# Fitting an antibody to a glutamate synthase domain

A lysine in a helical stretch of the target sits between acidic side chains from the starting antibody's heavy and light chains. The target is the glutamate synthase alpha subunit C-terminal domain-containing protein of a Candidatus Bathyarchaeota archaeon, or possibly one domain of it. All structures and outcomes here come from computation, not laboratory measurement.

Target: MQKNAGNRLGASMTGGKIIVSGVVDELMPTFTVDAMKKKTKVDDTFKAEGPFYVFLGDLAENGNGKLFISKANNPQLTKYDKFL

Starting Fv: VH: QVQLTESGPGLVAPSQSLSITCTVSGFSLNLYPLHWVRQPPGKGLEWLVVILKKDKALYNSALKSRLSISKDNSKSQVFLKMNSLQTDDTAMYYCARGENMEYWGQGTTLTVSS VL: DIELTQSPATLSVTPGDSVSLSCRASQSVGNYLHWYQQKSHESPRLLIKYGKKLASGIPSRFSGSGSGTDFTLSINSVETEDFGMYFCQQDLGVTYTFGGGTKLEIK

Here is the predicted structure of the unmutated complex.
């Protein structure tokens, strides 16, 4: 889980999970919105509270990794609501 | 280099259906949304539809009942279909790539006339 | 749908003038407002994204400002290649919409 992310979040990602609770500067075009989640598992005993936008990628790598990005801290992502 | 090229029938009679094609090169249709936008002669731009990376589509609400979009990744083509054409559907039709429509084709003219 | 109203409809200027073009949204679009240029007999070209970010290859004499409902495209010292149509476009709403355009023409 990381607070903030720059402009290459998830680059070359093929799988796994990245949780960003802070601000994302720019989402790579090779990620696509997948879902909205209220919380996500960090480990066996802890779930991070959302809501989170979930993005799938890196699609350029045929990846199935997931980016969980805080909705509250990234209001610029509201435009993706129409695709959910 | 990124290229988009529109092709279509040019002239169609009223009440008929339209099919126009956007042929792309220099990128994969799986990685970028593709839009259709039209412009009647001497008028502004009207957004029609987008097909997304995972094949979901969003349509102009006023035209949704008459429009459909599909793509063929193996041919690098996106297809726009429009039913029940009328003379006010006469326009230049563009395809454009990307979330912010960064790349545009040259357009193809459709004239709907008796 | 979110309506975008551009003003003025036509703006006549001499090269070297500085100008501002207005786009107003019928409801807040946050910063989801983008600007396009269309010269005579050409396809549209992206100028500004997210209210203020220059697109690749766009000269620095172009700038954008505003958020919410009121947006401005500014051209500092208009050049002869800048004449043409300018459209704003929003992508926050359920559908995408364009404004009606502003024609920038030589005085």

That lysine is K79. Numbering runs sequentially along each chain, without an antibody numbering scheme. Antibody residues are marked heavy or light, and unmarked residues are the target's. Each mutant is made from, and compared with, the best design so far.

## Light L92→F

How does an aromatic ring fare in place of this CDR-L3 leucine?

Prediction: The mutant ranks worse. Leucine rests against T78, but with phenylalanine the antibody has no reliable pose, so the cause is unclear.

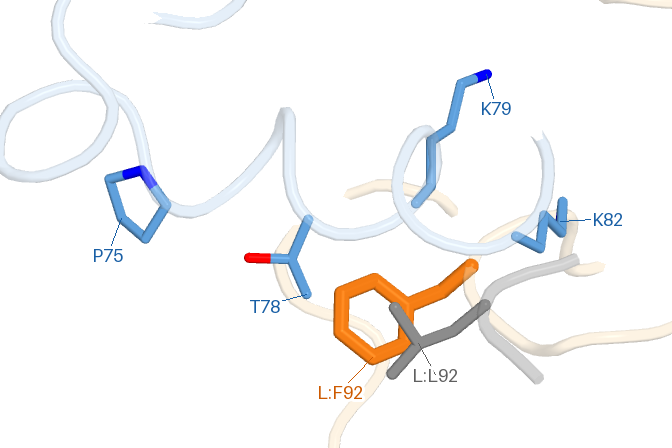
Light L92→F near T78 and K79, with the old side chain gray, the new one orange and target residues blue. Dashes in these pictures mark polar contacts in a single prediction; the text counts only contacts that most of the models share.

## Light D91→T and light G93→H

What happens when CDR-L3 loses an acid and a glycine?

Prediction: The modelled interface deteriorates. Light D91 forms a salt bridge with K79, and both original residues hydrogen-bond to K82 through their backbones. The mutant cannot be placed confidently, and either lost charge or added bulk could be responsible.

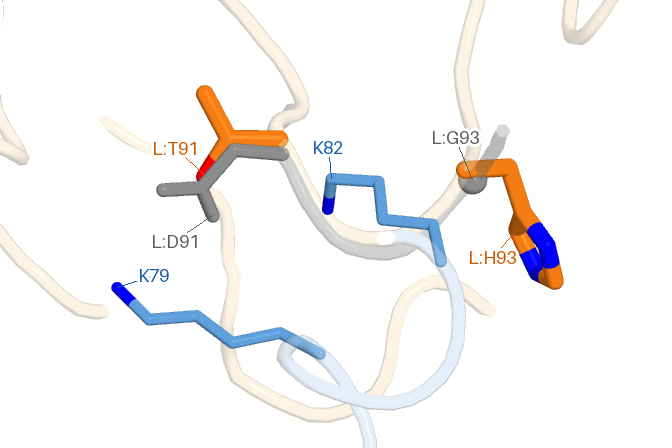
Light D91→T and G93→H beside K79 and K82, overlaid on the earlier pose.

## Heavy E99→D and light Y32→H

What do smaller side chains do on either side of K79?

Prediction: The ranking holds about level. In CDR-H3, aspartate keeps the hydrogen bond to Y80 but loses the K79 salt bridge. In CDR-L1, histidine retains the bond to the P75 backbone and drops those to Q76 and L77. New contacts with T78 and, through heavy Y32, with P29 may compensate.

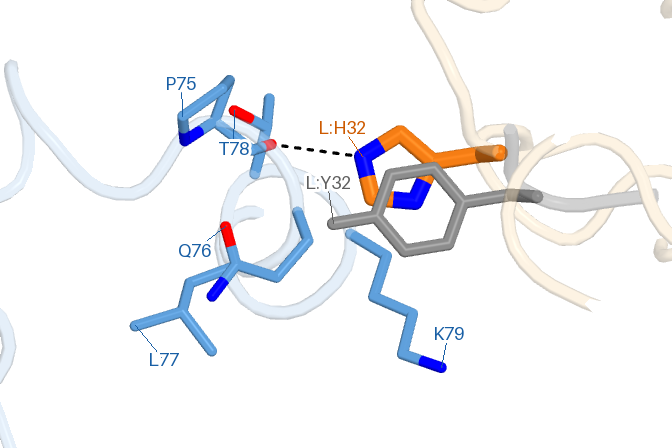
Light Y32→H alongside P75 through K79.

## Heavy L52→K and light Y50→M

What follows from adding a charge to CDR-H2 and removing a hydroxyl from CDR-L2?

Prediction: This pair ranks worse, and its pose is uncertain. Lysine may be a poor substitute for leucine against hydrophobic F83, while methionine cannot reproduce tyrosine's hydrogen bond to K79. Their effects cannot be separated.

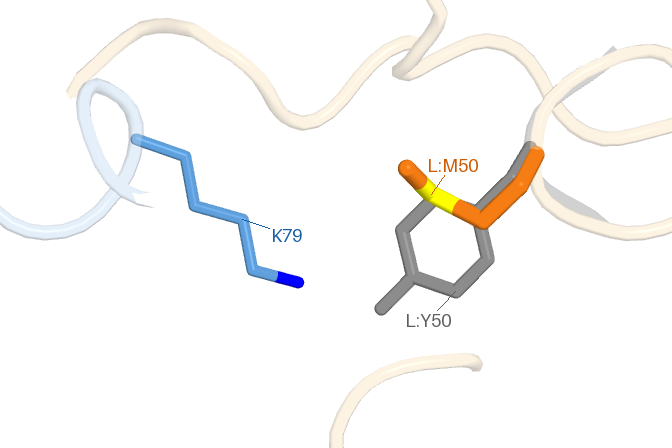
Light Y50→M near K79, overlaid on the earlier pose.

## Heavy Y32→T

How does threonine do at this CDR-H1 position?

Prediction: The modelled interface deteriorates, leaving no dependable pose. Tyrosine only grazes P29, so its target contacts do not explain the loss. It may help shape the loop.

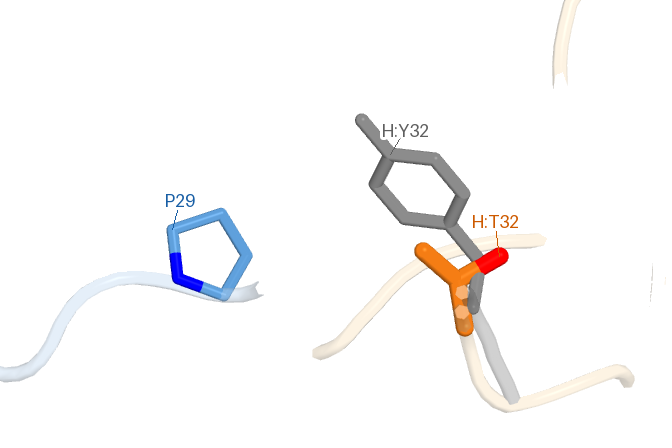
Heavy Y32→T near P29, overlaid on the earlier pose.

## Heavy L58→I and light Y32→N

What comes of pairing a leucine isomer in CDR-H2 with a small amide in CDR-L1?

Prediction: The mutant ranks better, and both mutations carry forward. Isoleucine preserves the contacts with K82 and F83. Asparagine narrows tyrosine's broad contact to Q76, still bonding to its backbone. Elsewhere, light K49 gains a salt bridge with E26 and heavy K56 bonds to the K82 backbone. The antibody may sit more favorably, though neither mutation alone can be credited.

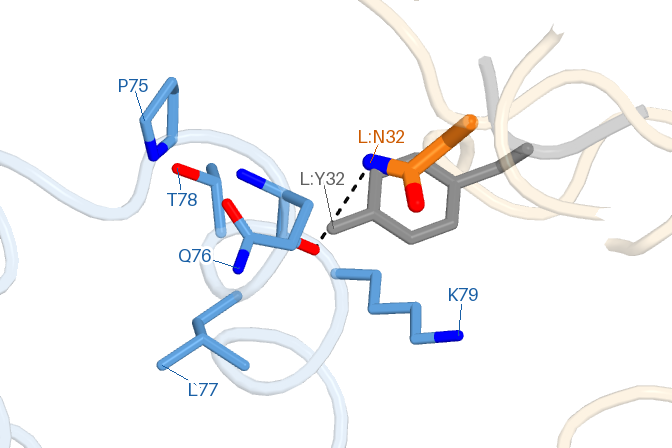
Light Y32→N alongside P75 through K79.

## Heavy E99→I

How does a hydrophobic side chain fare here in CDR-H3?

Prediction: It ranks worse. In the current pose glutamate simply lies against Y80. Isoleucine does too and also reaches F83, while heavy K53 shifts toward V33 and D34. These contacts do not explain the decline, but removing an acid near K79 may be costly.

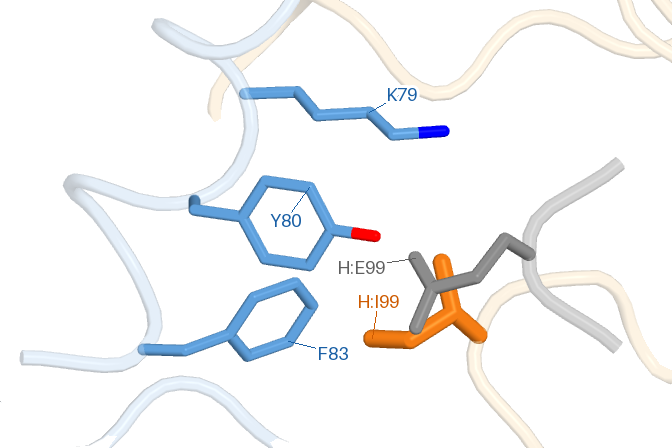
Heavy E99→I among K79, Y80 and F83.

## Heavy L31→V

What does shortening this CDR-H1 side chain do?

Prediction: The ranking barely moves, so leucine stays. Valine keeps the L59 contact and adds T30, suggesting that this loop surface accepts either hydrophobic residue.

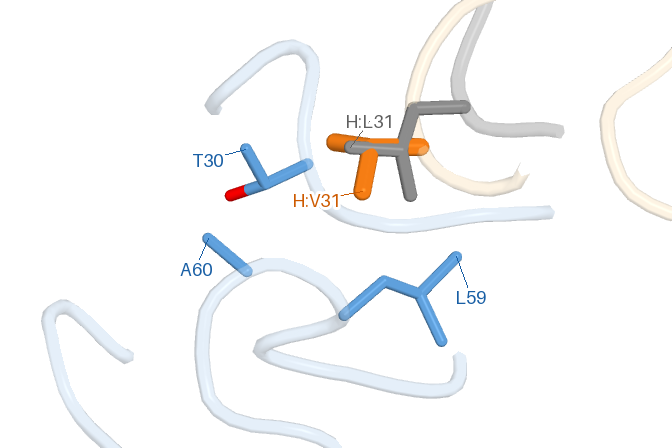
Heavy L31→V beside T30, L59 and A60.

## Heavy N100→D

What is the effect of another acid in CDR-H3?

Prediction: The modelled interface deteriorates. Asparagine brushes K79, whereas aspartate makes no lasting target contact. CDR-H2 also loses contacts with T32, K82 and F83. Proximity to a lysine evidently does not guarantee a salt bridge.

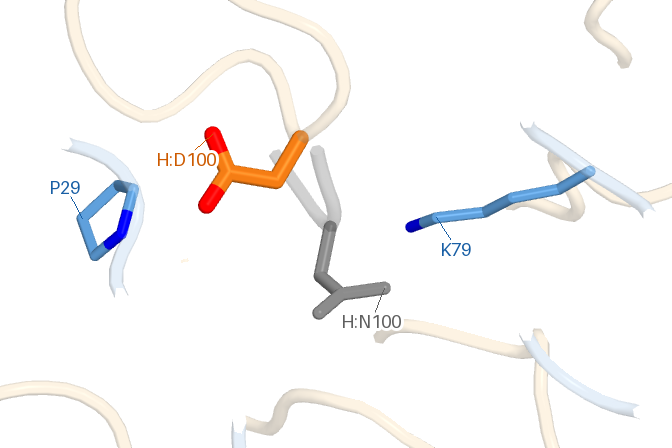
Heavy N100→D with P29 and K79.

## Heavy K53→Q

How does a neutral amide compare with lysine in CDR-H2?

Prediction: The modelled interface improves, and glutamine is kept. Lysine bonds to the F31 backbone and leans on T32. Glutamine hydrogen-bonds to T32 and also touches L59, while heavy V50 meets F83. An uncharged polar group may better suit this partly hydrophobic spot.

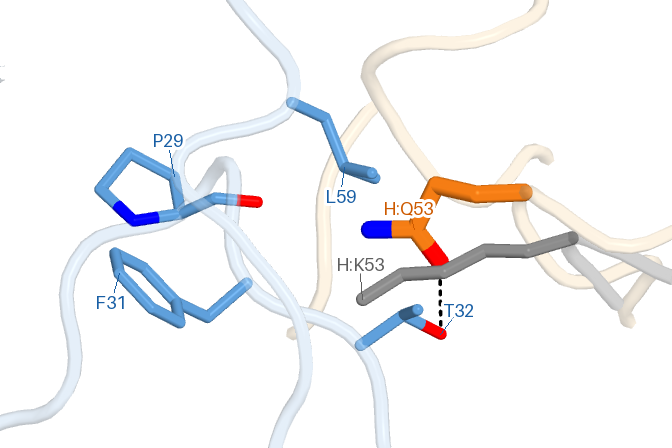
Heavy K53→Q among P29, F31, T32 and L59.

## Light G30→Y

What happens when a CDR-L1 glycine becomes a large aromatic?

Prediction: This mutant ranks better and becomes the best design so far. Glycine has no steady partner, but tyrosine lies against P75 and Q76, plausibly covering unused helical surface. Light N32 takes over hydrogen bonding to K79 from light Y50, and light K53 gains a salt bridge with E26.

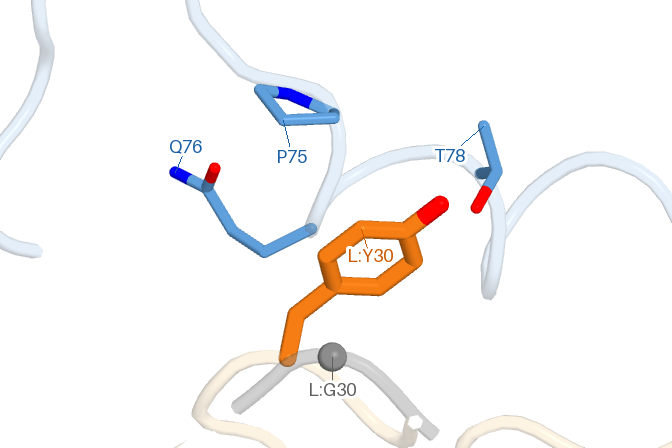
Light G30→Y beside P75, Q76 and T78.

## Light Y50→Q

How does glutamine serve in place of this CDR-L2 ring?

Prediction: The ranking is much the same, and tyrosine stays. The ring now rests on E26, while glutamine only skims D25 and E26, so that packing seems to contribute little.

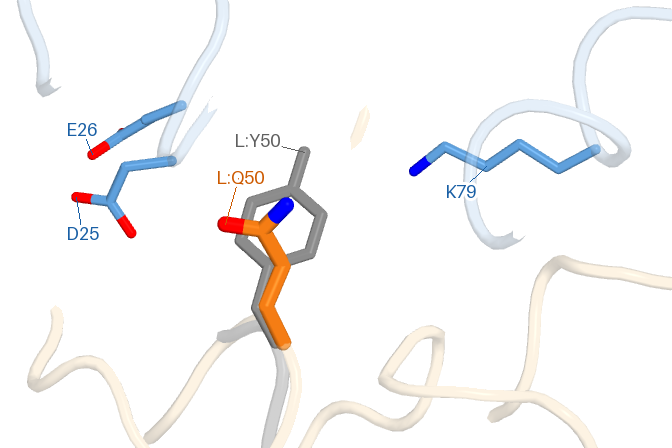
Light Y50→Q with D25, E26 and K79.

## Heavy L31→V and heavy K54→R

What does valine in CDR-H1 do alongside arginine in CDR-H2?

Prediction: The modelled interface improves, and both are adopted. Valine adds T30 to leucine's contacts with L59 and A60. Arginine gives up lysine's T32 contact but keeps the D34 salt bridge, bonds to the V33 backbone and lies against L56. Its broad guanidinium group suits an exposed strand. Valine's earlier neutral result points toward arginine as the cause, but arginine is never tested alone.

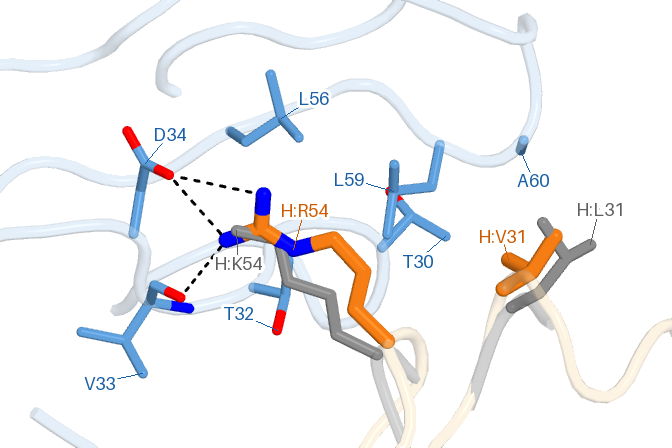
Heavy L31→V and K54→R with T30, V33, D34, L56, L59 and A60.

## Light N32→Y

What happens when the original CDR-L1 tyrosine returns?

Prediction: The mutant ranks far worse. Tyrosine still bonds to the Q76 backbone and touches K79, but asparagine's hydrogen bond to K79 disappears. Light N31 also loses Q76, and heavy R54 loses its V33 bond. The ring may be too bulky for the present arrangement, which includes light Y30.

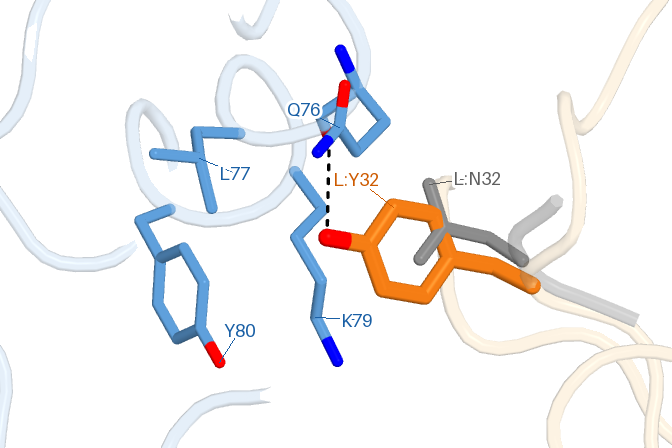
Light N32→Y beside Q76, L77, K79 and Y80.

## Light L92→F

How does this CDR-L3 mutation fare in the current background?

Prediction: It ranks about the same, so leucine remains. Phenylalanine preserves the K79 contact and the backbone bond to K82, and adds T78. Given its earlier decline, tolerance for the ring appears to depend on the rest of the design.

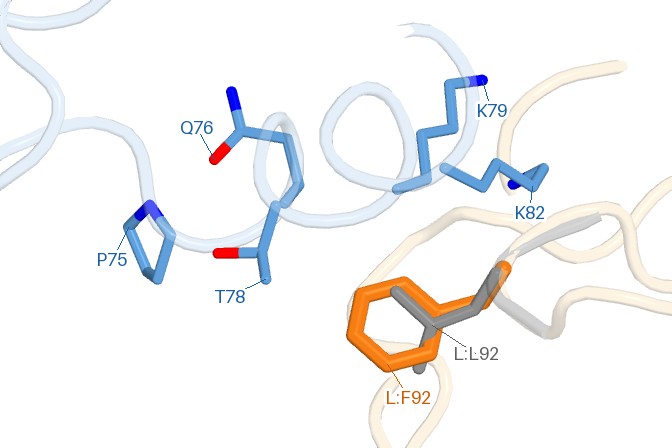
Light L92→F near T78, K79 and K82.

## Light Y96→L

What does replacing this CDR-L3 aromatic with leucine do?

Prediction: Little changes in the ranking, and tyrosine is retained. Its ring lies against K82, which leucine scarcely reaches, so close packing here seems dispensable.

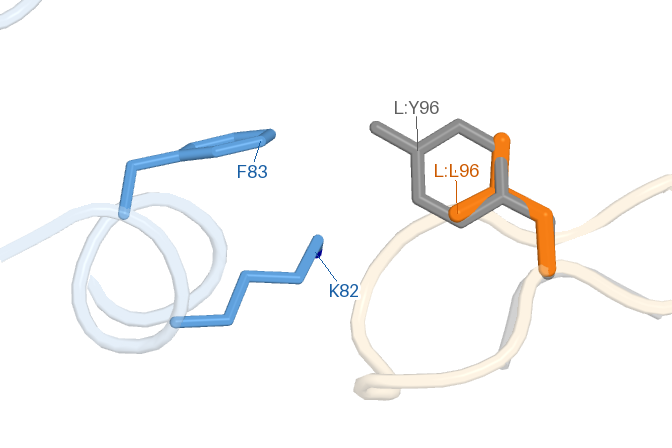
Light Y96→L beside K82 and F83.

## Light Y96→H

And how does a smaller polar ring do there?

Prediction: The modelled interface neither improves nor deteriorates appreciably, so tyrosine stays. Histidine keeps the K82 contact and adds a hydrogen bond, but light L92 loses its backbone bond to that lysine, perhaps cancelling the gain.

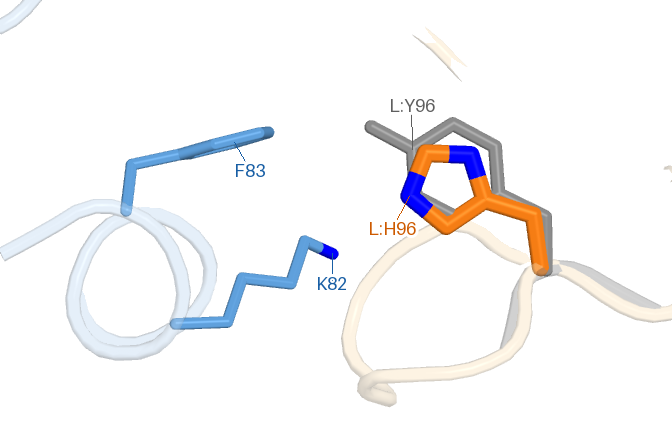
Light Y96→H beside K82 and F83.

## The resulting design

The best design overall carries heavy L31→V, K53→Q, K54→R and L58→I, with light G30→Y and Y32→N. It ranks far better than the start, and its predicted interface is confident.

Final Fv: VH: QVQLTESGPGLVAPSQSLSITCTVSGFSLNVYPLHWVRQPPGKGLEWLVVILQRDKAIYNSALKSRLSISKDNSKSQVFLKMNSLQTDDTAMYYCARGENMEYWGQGTTLTVSS VL: DIELTQSPATLSVTPGDSVSLSCRASQSVYNNLHWYQQKSHESPRLLIKYGKKLASGIPSRFSGSGSGTDFTLSINSVETEDFGMYFCQQDLGVTYTFGGGTKLEIK

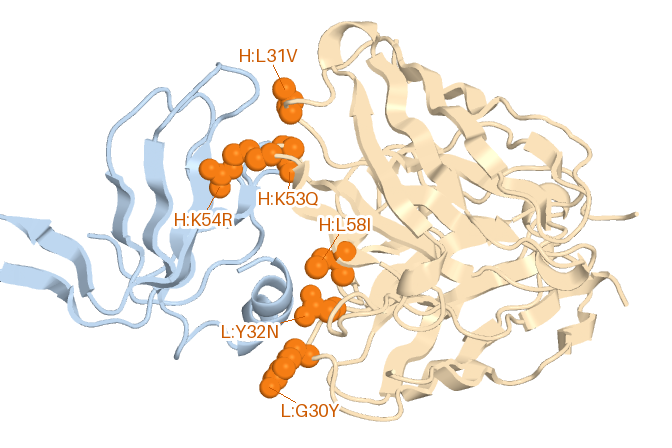
The final complex, with the target pale blue, the antibody pale orange and changed side chains as orange spheres.

## What does this target want from a binder?

The predictions favor surrounding K79 with the acids heavy E99 and light D91 and a small amide at light position 32. Nearby, an aromatic at light position 30 covers P75 and Q76, the CDR-L3 backbone hydrogen-bonds to K82, and hydrophobic heavy V50, L52 and I58 meet F83.

On the strands and adjoining loops, they favor neutral heavy Q53 at T32 and heavy R54 at V33 and D34, with valine or leucine at heavy position 31 against L59. Basic light K49 and K53 complement the acidic D25 and E26 loop.

Light positions 50, 92 and 96 tolerate the substitutions tried in the later designs. The predictions argue against heavy Y32→T, E99→I and N100→D, and most strongly against restoring tyrosine at light position 32.